Biochemist: The target is a DUF2384 domain-containing protein from Deinococcus, and the binder is an antibody Fv. Every structure here is computed, and each effect on binding comes from a computational score of the interface, not from an experiment. Numbering is sequential along each chain; H: and L: mark the antibody's residues, and residues without a prefix are the target's.

Target sequence: MNAHAHSQQPQAPRADLARILETEDYSLENIEAVALSLGGRQGADHFLNKRFPELGGRTPEEAVNDGDGEGVMYFLLRF

Starting antibody, VH and VL: VH: EVQLVESGGGLVQPGGSLRLSCAASGFTLSSYYMHWVRQAPGKGLEWVAYIKGNGSFRDYADSVKGRFTISADTSKNTAYLQMNSLRAEDTAVYYCSRFNLSLKGSGGFAYWGQGTLVTVSS VL: DIQMTQSPSSLSASVGDRVTITCRASQAIYDLLAWYQQKPGKAPKLLIYAADKLQSGVPSRFSGSGSGTDFTLTISSLQPEDFATYYCQSPLRGTTFGQGTKVEIK

The two are predicted to dock like this:
């Protein structure tokens, strides 16, 4: 028995990146979804909980709340 | 009409400095991502740096970190590339370009200036 | 970092030929890939973005396809004005251009 196939091993949620970029919906929810797709739960948690010099010392949530959600998304895609 | 005009290129000795300008019209710089992309004679395109026009985000290629500084002056609608400690391998045509992440319109690097030549030679 | 490898480095073709240029990313980049045309002495011109979306004002003989790591630019019927160098580029995990493909008209 293949434990991976049987356990339905969790997969990182796939973000609808094209829809997000077409609608310009750079909410924290969508940023988290993209981060999960790029780096899984661990990568997303590392990104979301860290203060970045590239964000002016802010966390992604703080930067989104300041209106900089597109910048956070772009930084994430480059990360 | 979106227009980008680079200026400030020229001949400079190794170890010297030069400041490039990218004057933008037809849009407000503070809302967009401005990039510098260079091309050495007979070579391909090499990304150099970007800035969000309001100054809130910036990054550099490893080859220029510590030597080049990108900045923006929103009152003049102009981005700058300060290049210090110049080397022969920095010789290139320097383009500025506006990057668009969004797919609502055209994505990518749809708008480019004409380029300005920087020559680093003894 | 992502490496973008184009094939071929150069090619010669006749007017009317179907021309295919490929770009391979060293890591998956979804469909975040753009194609640019550059003529001597000019700035690059965006042709295709998001792998298959045609930029406004670009002739319909240009098309793009692919996803993940393997992407293709196709010119369905080569014209004399298509003599140029073509570059692929992705914004994902940095900003990286392919090394270029020079297309020469016989």
């Amino acid at each position: 028995m293949n434990a991976h196939a049987h356990s339905q091993q969790p997969q990182a949620p796939r973000a609808d990146l094209a829809r997000i970029l077409e609608t310009e919906d750079y909410s924290l929810e969508n940023i988290e979804a993209v981060a999960l797709s790029l780096g899984g739960r661990q990568g997303a948690d590392h990104f979301l909980n860290k203060r970045f010099p590239e964000l002016g010392g802010r966390t992604p949530e703080e930067a989104v709340n300041d209106g900089d959600g597109e910048g956070v998304m772009y930084f994430l895609l480059r990360f | 009409e979106v227009q980008l005009v680079e200026s400030g290129g020229g001949l400079v000795q190794p170890g010297g400095s030069l400041r490039l300008s990218c004057a933008a019209s037809g849009f407000t710089l503070s809302s967009y991502y401005m990039h510098w992309v260079r091309q050495a004679p007979g070579k391909g395109l090499e990304w150099v740096a970007y800035i969000k026009g309001n100054g809130s985000f910036r990054d550099y290629a490893d080859s220029v970190k510590g030597r080049f500084t990108i900045s923006a002056d929103t009152s003049k609608n102009t981005a700058y590339l300060q290049m210090n400690s110049l080397r022969a391998e920095d010789t290139a045509v320097y383009y500025c370009s506006r990057f668009n992440l969004s797919l609502k319109g055209s994505g990518g690097f749809a708008y480019w200036g004409q380029g300005t030549l920087v020559t680093v030679s003894s | 970092d992502i490496q973008m490898t184009q094939s071929p480095s150069s090619l010669s073709a006749s007017v009317g030929d179907r021309v295919t240029i490929t770009c391979r990313a060293s890591q998956a980049i979804y469909d975040l890939l753009a194609w640019y045309q550059q003529k001597p002495g000019k700035a690059p011109k965006l042709l295709i973005y998001a792998a298959d979306k045609l930029q406004s004002g670009v002739p319909s003989r240009f098309s793009g396809s692919g996803s993940g790591t393997d992407f293709t630019l196709t010119i369905s019927s080569l014209q004399p004005e298509d003599f140029a160098t073509y570059y692929c580029q992705s914004p994902l995990r940095g900003t990286t251009f392919g090394q270029g493909t020079k297309v020469e008209i016989k």

The first step makes two changes at once: H:R58→T in CDR-H2 and L:D31→E in CDR-L1. How does the pair fare?

Structural biologist: It ranks better than the start, so both changes are carried forward. Neither original side chain has a steady contact with the target. Afterwards H:T58 lightly touches the target's E54, L:E31 lightly touches A18, and L:L92 gains packing on L38. These are small differences, and they don't clearly explain the gain. Because the changes came together, neither can be credited alone.

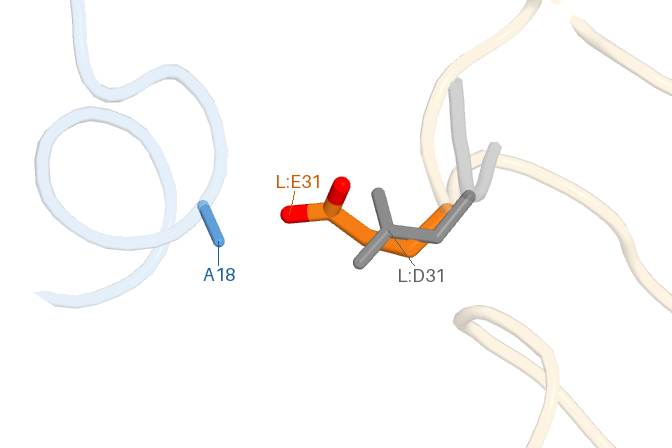
Close-up of L:D31→E, with the old side chain in gray, the new one in orange and the target's A18 in blue. The close-ups each come from a single predicted structure, whose polar contacts are dashed; a bond that most other predictions lack is treated as absent in the text.

Biochemist: The next step pairs H:Y33→N in CDR-H1 with H:L101→A in CDR-H3. Both new side chains are smaller. What is the result?

Structural biologist: A large predicted loss, so the best design so far stays as it was. In that design, H:Y33 packs on the target's E70 and Y74 and hydrogen-bonds to the backbone of G71, while H:L101 packs on L21, M73 and Y74. The model finds no reliable placement for the double variant, so there are no new contacts to compare. Losing an aromatic ring and a larger hydrophobic side chain together probably costs packing, but this step can't divide the blame.

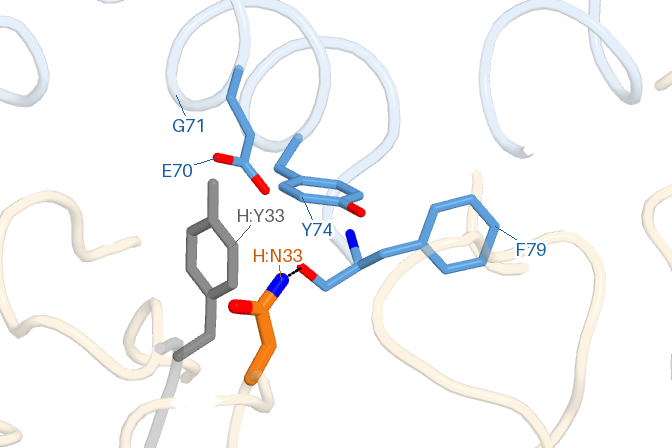
Close-up of H:Y33→N with the target's E70, G71, Y74 and F79.

Biochemist: Now a single change in CDR-H3, H:S102→H, swaps a small polar side chain for a larger one. Does it help?

Structural biologist: It ranks worse and is not kept. H:S102 hydrogen-bonds to the backbone of the target's L21 and to E24, and also packs on E24. H:H102 keeps only the packing. New contacts appear elsewhere: H:K52 forms a salt bridge with E70, H:L101 reaches Y26 and H:K104 packs on E22. They don't rescue the ranking, which suggests that the serine's two hydrogen bonds matter more.

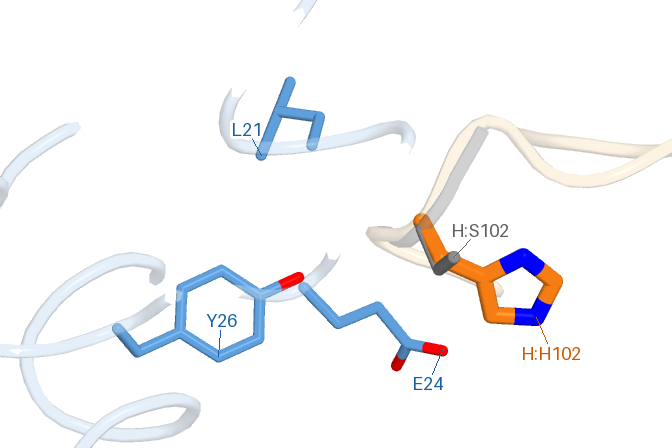
Close-up of H:S102→H with the target's L21, E24 and Y26.

Biochemist: On the light chain, L:G94→A adds one methyl group in CDR-L3. What does the prediction say?

Structural biologist: It is predicted to be neutral, and the best design so far is unchanged. The backbone of L:G94 hydrogen-bonds with the backbone of the target's R78; L:A94 makes only a slight contact there. L:L92 also loses its packing on L38. Since the ranking hardly moves, neither contact looks decisive by itself.

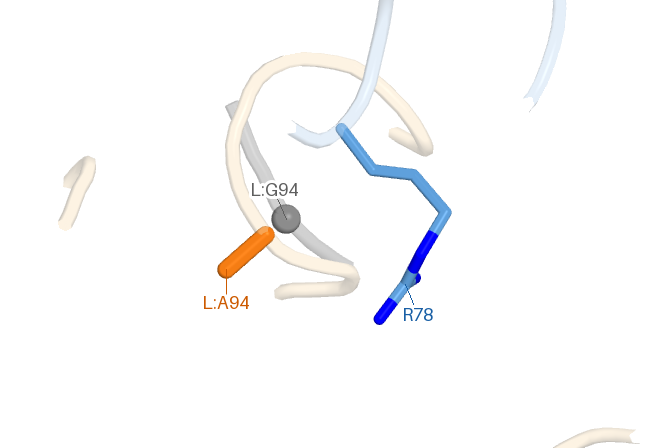
Close-up of L:G94→A with the target's R78.

Biochemist: Back to CDR-H1 with H:Y33→G alone, which removes the whole side chain. How does that compare?

Structural biologist: It comes out far behind in the prediction and is dropped. The tyrosine's packing on the target's E70 and Y74 and its hydrogen bond to the backbone of G71 all vanish, and H:G33 has no lasting contact. H:K104 also loses its salt bridge with E24. H:F57 gains packing on E54 and L:K53 a salt bridge with E22, but these don't make up the loss. The likely reason is simple: glycine has no side chain to fill the space.

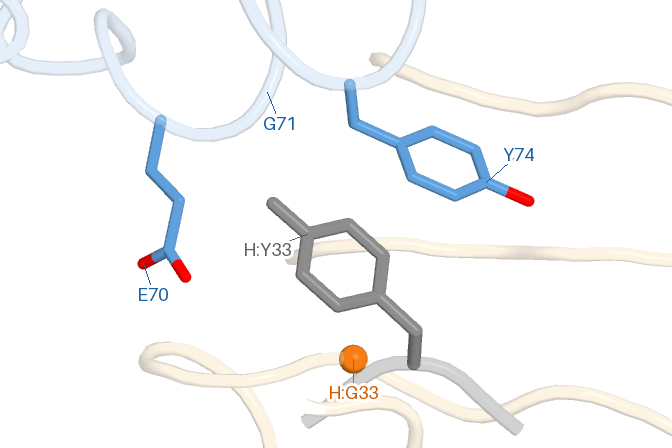
Close-up of H:Y33→G with the target's E70, G71 and Y74.

Biochemist: The next step changes both chains: H:F57→H in CDR-H2 and L:Y30→V in CDR-L1. Better or worse?

Structural biologist: Worse, so neither change is carried forward. H:F57 packs on the target's L55, D68, G71 and V72. H:H57 instead hydrogen-bonds to D68 and to the backbone of E54. On the light chain, packing moves from L38 under the tyrosine to L17 under the valine. H:K52 gains a salt bridge with E70, while H:Y33 loses its hydrogen bond to G71. Trading greasy packing for polar contacts at H:57 may be what hurts, but the pair doesn't isolate it.

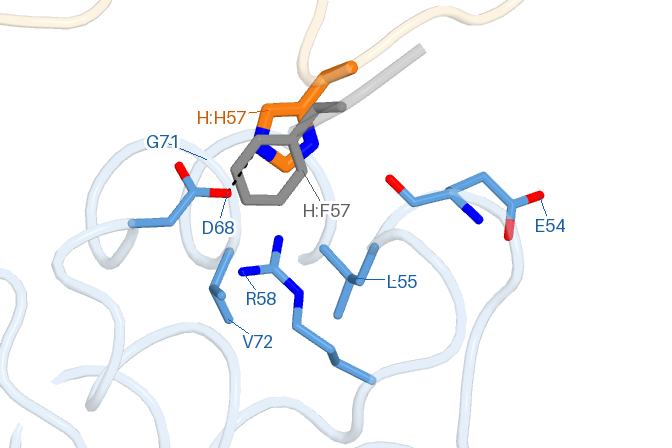
Close-up of H:F57→H with the target's E54, L55, R58, D68, G71 and V72.

Biochemist: Two more heavy-chain changes arrive together, H:Y50→I in CDR-H2 and H:S102→Y in CDR-H3. What happens?

Structural biologist: The pair is predicted to be strongly deleterious, and the best design so far stands. There, H:Y50 packs on the target's Y74 and R78, and H:S102 has its hydrogen bonds to E24 and the backbone of L21. The variant's pose is too uncertain to read contacts from. One change removes an aromatic ring and the other puts a bulky one in place of a small serine; either could contribute, and their shares are unknown.

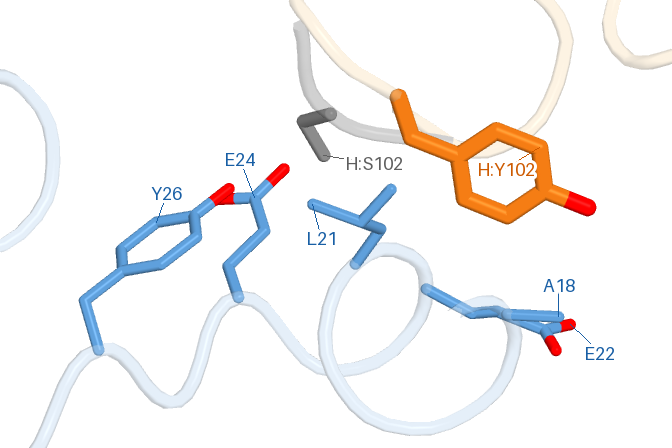
Close-up of H:S102→Y with the target's A18, L21, E22, E24 and Y26.

Biochemist: H:H35→I in CDR-H1 replaces a polar aromatic side chain with an aliphatic one. Is it tolerated?

Structural biologist: No, it ranks far worse and is rejected. H:H35 both packs on the target's Y74 and hydrogen-bonds to it, whereas H:I35 has no stable contact with the target. The damage spreads: H:Y33 no longer packs on E70, H:K104 loses its salt bridge with E24, and L:L92 loses L38. Isoleucine's side chain can't hydrogen-bond, which probably accounts for part of the loss.

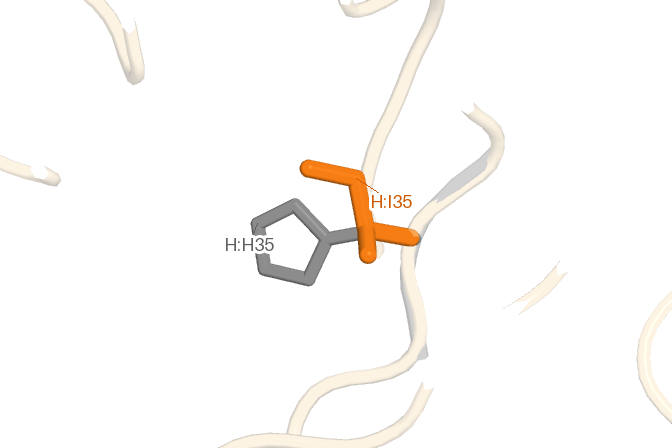
Close-up of H:H35→I, with the old binder laid onto the new pose and no target residue close enough to be drawn.

Biochemist: Next comes H:K104→Y in CDR-H3 together with L:P91→D in CDR-L3. One removes a positive charge and the other adds a negative one. Where does the pair land?

Structural biologist: About level with the best design so far, which is kept. H:K104 packs on the target's E24 and forms a salt bridge with it; H:Y104 only grazes E22 and E24. Meanwhile L:P91, which barely meets the target, becomes an aspartate that packs on and hydrogen-bonds to Y74 and pairs with the positively charged R78. H:L101 also gains Y26. Against that, H:S102 and H:L103 lose their hydrogen bonds to L21, and L:R93 loses one to the backbone of L38. Gains and losses may roughly cancel.

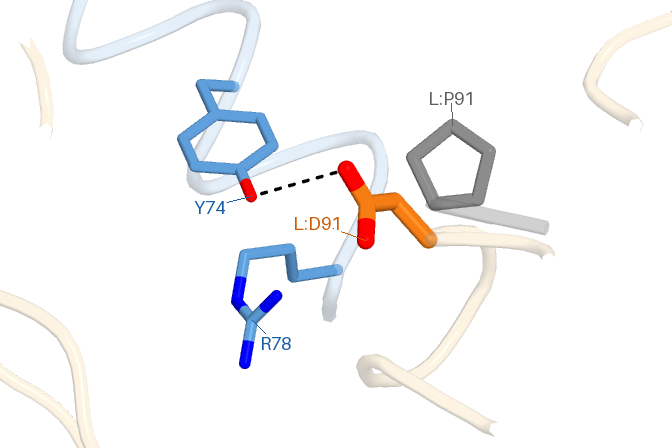
Close-up of L:P91→D with the target's Y74 and R78.

Biochemist: L:Y30→D in CDR-L1 is tried alone. Does a small acidic side chain matter there?

Structural biologist: Hardly; the ranking is about the same, and the change is not adopted. L:Y30 packs on the target's L38, while L:D30 has just a faint contact with L17. This position seems to carry little of the predicted binding.

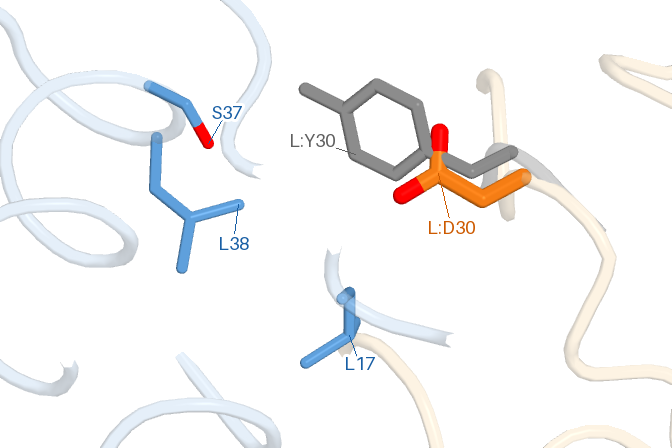
Close-up of L:Y30→D with the target's L17, S37 and L38.

Biochemist: At H:57 in CDR-H2, H:F57→W now swaps one aromatic residue for a larger one. What is its effect?

Structural biologist: No real change in ranking, so the phenylalanine stays. H:W57 keeps the packing on the target's L55, G71 and V72, gives up D68 and adds F75. H:K52 gains a salt bridge with E70, but H:Y33 loses its hydrogen bond to G71 and H:L101 its packing on M73. A large hydrophobic aromatic side chain appears acceptable here, with no benefit from the extra size.

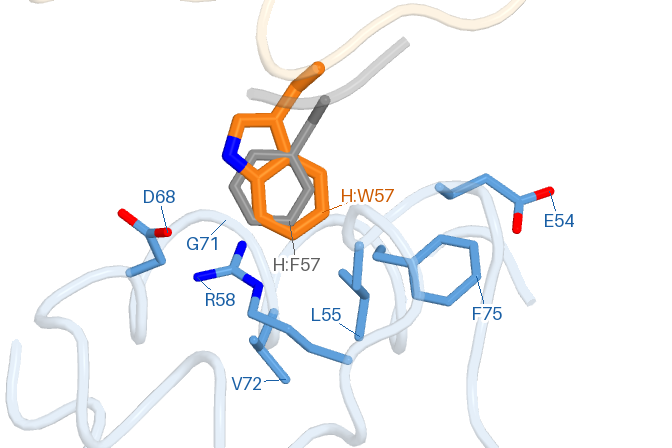
Close-up of H:F57→W with the target's E54, L55, R58, D68, G71, V72 and F75.

Biochemist: Here H:K104→Y is made by itself, without the light-chain aspartate. Does the earlier result hold?

Structural biologist: It does not: alone, the change is expected to hurt badly, and the lysine is retained. The packing and salt bridge with the target's E24 go, and H:Y104 has no steady contact in their place. H:S102 and H:L103 again lose hydrogen bonds to L21, although H:L101 gains Y26. Losing a positive charge beside an acidic residue is a plausible cause. The comparison also suggests that L:P91→D offsets much of the harm in the paired variant, though the aspartate has not been tested on its own.

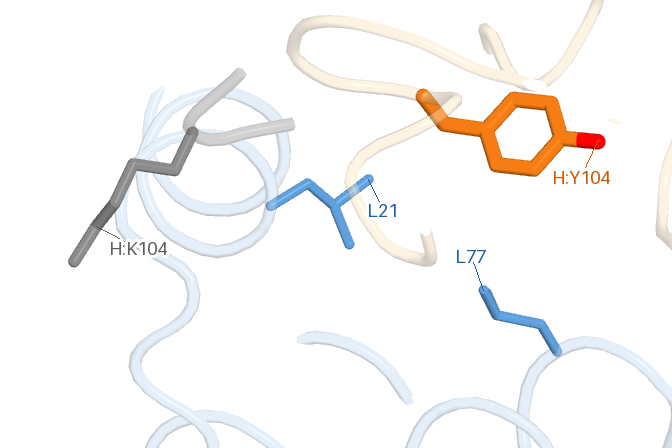
Close-up of H:K104→Y, with the old binder laid onto the new pose, and the target's L21 and L77.

Biochemist: H:F99→L, also in CDR-H3, keeps a hydrophobic side chain but removes the ring. Is that enough?

Structural biologist: It ranks far worse, so the best design so far remains. H:F99 packs on the target's Y74. With leucine the model doesn't settle on a trustworthy arrangement, so the new contacts stay unknown. The result hints that hydrophobicity alone doesn't suffice here and that the aromatic ring matters.

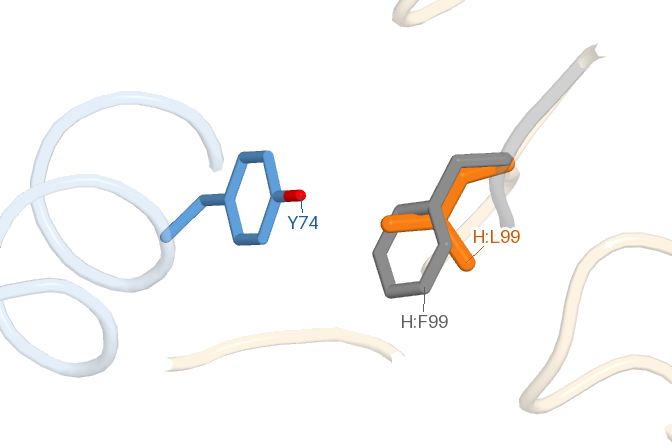
Close-up of H:F99→L, with the variant laid onto the earlier design's pose, and the target's Y74.

Biochemist: H:Y33→R puts a long, positively charged side chain in CDR-H1. How does it rank?

Structural biologist: Far worse again, and it is not kept. Yet the arginine isn't idle: it forms a salt bridge with the target's E70 and still packs on Y74. What goes is the hydrogen bond to the backbone of G71, along with L:L92's packing on L38, while H:L101 gains L77. A new salt bridge evidently doesn't compensate in the prediction. Arginine may be a poor substitute for an uncharged aromatic ring at this spot.

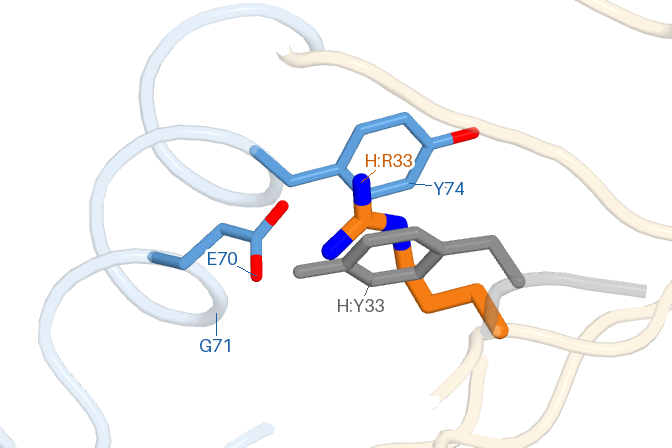
Close-up of H:Y33→R with the target's E70, G71 and Y74.

Biochemist: H:L101→E places a negative charge in CDR-H3. What comes of it?

Structural biologist: A large predicted loss, and the leucine stays. H:L101 packs on the target's L21, M73 and Y74. The glutamate variant has no dependable pose, so its own contacts can't be described. A charged side chain is probably ill suited to a site that leucine fills with hydrophobic packing.

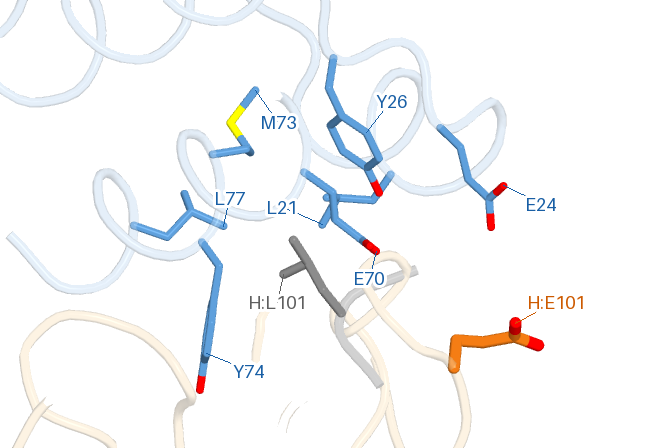
Close-up of H:L101→E, with the variant laid onto the earlier design's pose, and the target's L21, E24, Y26, E70, M73, Y74 and L77.

Biochemist: Two positions along, H:L103→F gives CDR-H3 a larger, aromatic side chain. What is the outcome?

Structural biologist: It ranks better and becomes the best design so far. The backbone hydrogen bond between H:103 and the target's L21 is kept. Packing on L21 also continues, with A18 added and E22 given up. Elsewhere, H:L101 gains L77, L:Y30 gains R14 and L:K53 forms a salt bridge with E22, while H:K104 loses its salt bridge with E24 and L:L92 loses L38. The bigger hydrophobic surface probably helps.

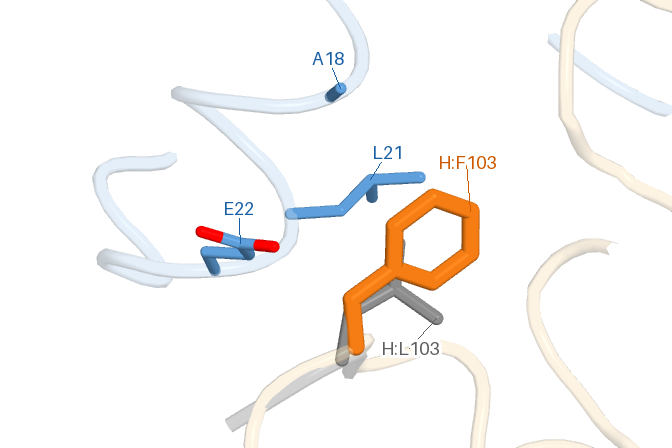
Close-up of H:L103→F with the target's A18, L21 and E22.

Biochemist: On that new background, H:Y33→F takes only the hydroxyl off the tyrosine. Does it matter?

Structural biologist: Yes, it comes out ahead in the prediction and is carried forward. H:F33 still packs on the target's E70, G71 and Y74, but the hydrogen bond to the backbone of G71 is gone. H:L101 gains Y26, and L:Y30 loses R14. So the ring's packing seems to matter more than that hydrogen bond, and a fully nonpolar ring may suit the site better.

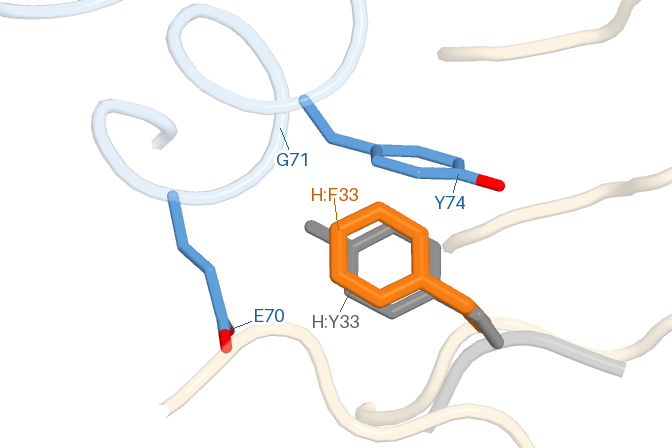
Close-up of H:Y33→F with the target's E70, G71 and Y74.

Biochemist: Which design is the overall best, and how far has it moved from the start?

Structural biologist: It is this one, carrying H:Y33→F, H:R58→T, H:L103→F and L:D31→E. It ranks far better than the starting antibody, with a confident predicted interface.

Final antibody, VH and VL: VH: EVQLVESGGGLVQPGGSLRLSCAASGFTLSSYFMHWVRQAPGKGLEWVAYIKGNGSFTDYADSVKGRFTISADTSKNTAYLQMNSLRAEDTAVYYCSRFNLSFKGSGGFAYWGQGTLVTVSS VL: DIQMTQSPSSLSASVGDRVTITCRASQAIYELLAWYQQKPGKAPKLLIYAADKLQSGVPSRFSGSGSGTDFTLTISSLQPEDFATYYCQSPLRGTTFGQGTKVEIK

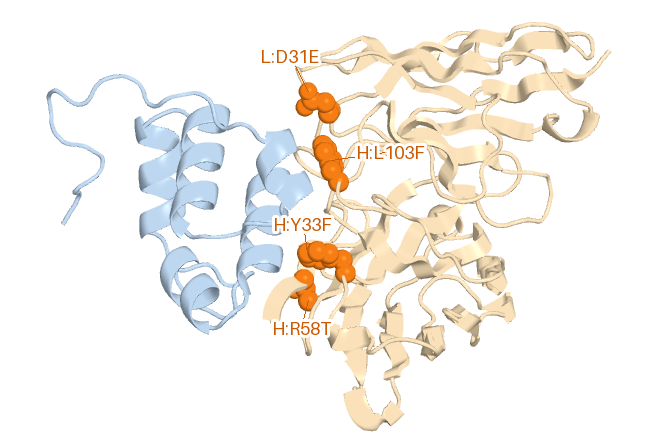
The whole final complex, with the target in pale blue, the binder in pale orange and the side chains that differ from the start as orange spheres.

Biochemist: What, then, does this target want from a binder?

Structural biologist: The predictions favor a heavy chain that surrounds the target's Y74 with aromatic and hydrophobic side chains. At H:33 they favor an aromatic ring, phenylalanine over tyrosine; glycine and arginine each rank far worse. H:F99 should keep its ring, and H:H35 its histidine, at least over isoleucine. H:L101 should stay hydrophobic, since glutamate is costly; alanine was seen only beside another change. At H:103, phenylalanine is favored over leucine against A18 and L21.

Around the target's acidic E24, a small serine at H:102 and a lysine at H:104 are the safer choices. The lysine's salt bridge is absent from the final model, though its packing on E24 remains, so that bridge is not the whole story. H:57 accepts phenylalanine or tryptophan about equally, while histidine is doubtful because it was tested only in a pair. The same caution covers H:Y50. The light chain looks more forgiving: L:94 takes alanine and L:30 takes aspartate with little change. An aspartate at L:91, near R78, is worth testing alone.

Above all, the predictions advise against giving up aromatic or hydrophobic packing around Y74 for a new charge or hydrogen bond.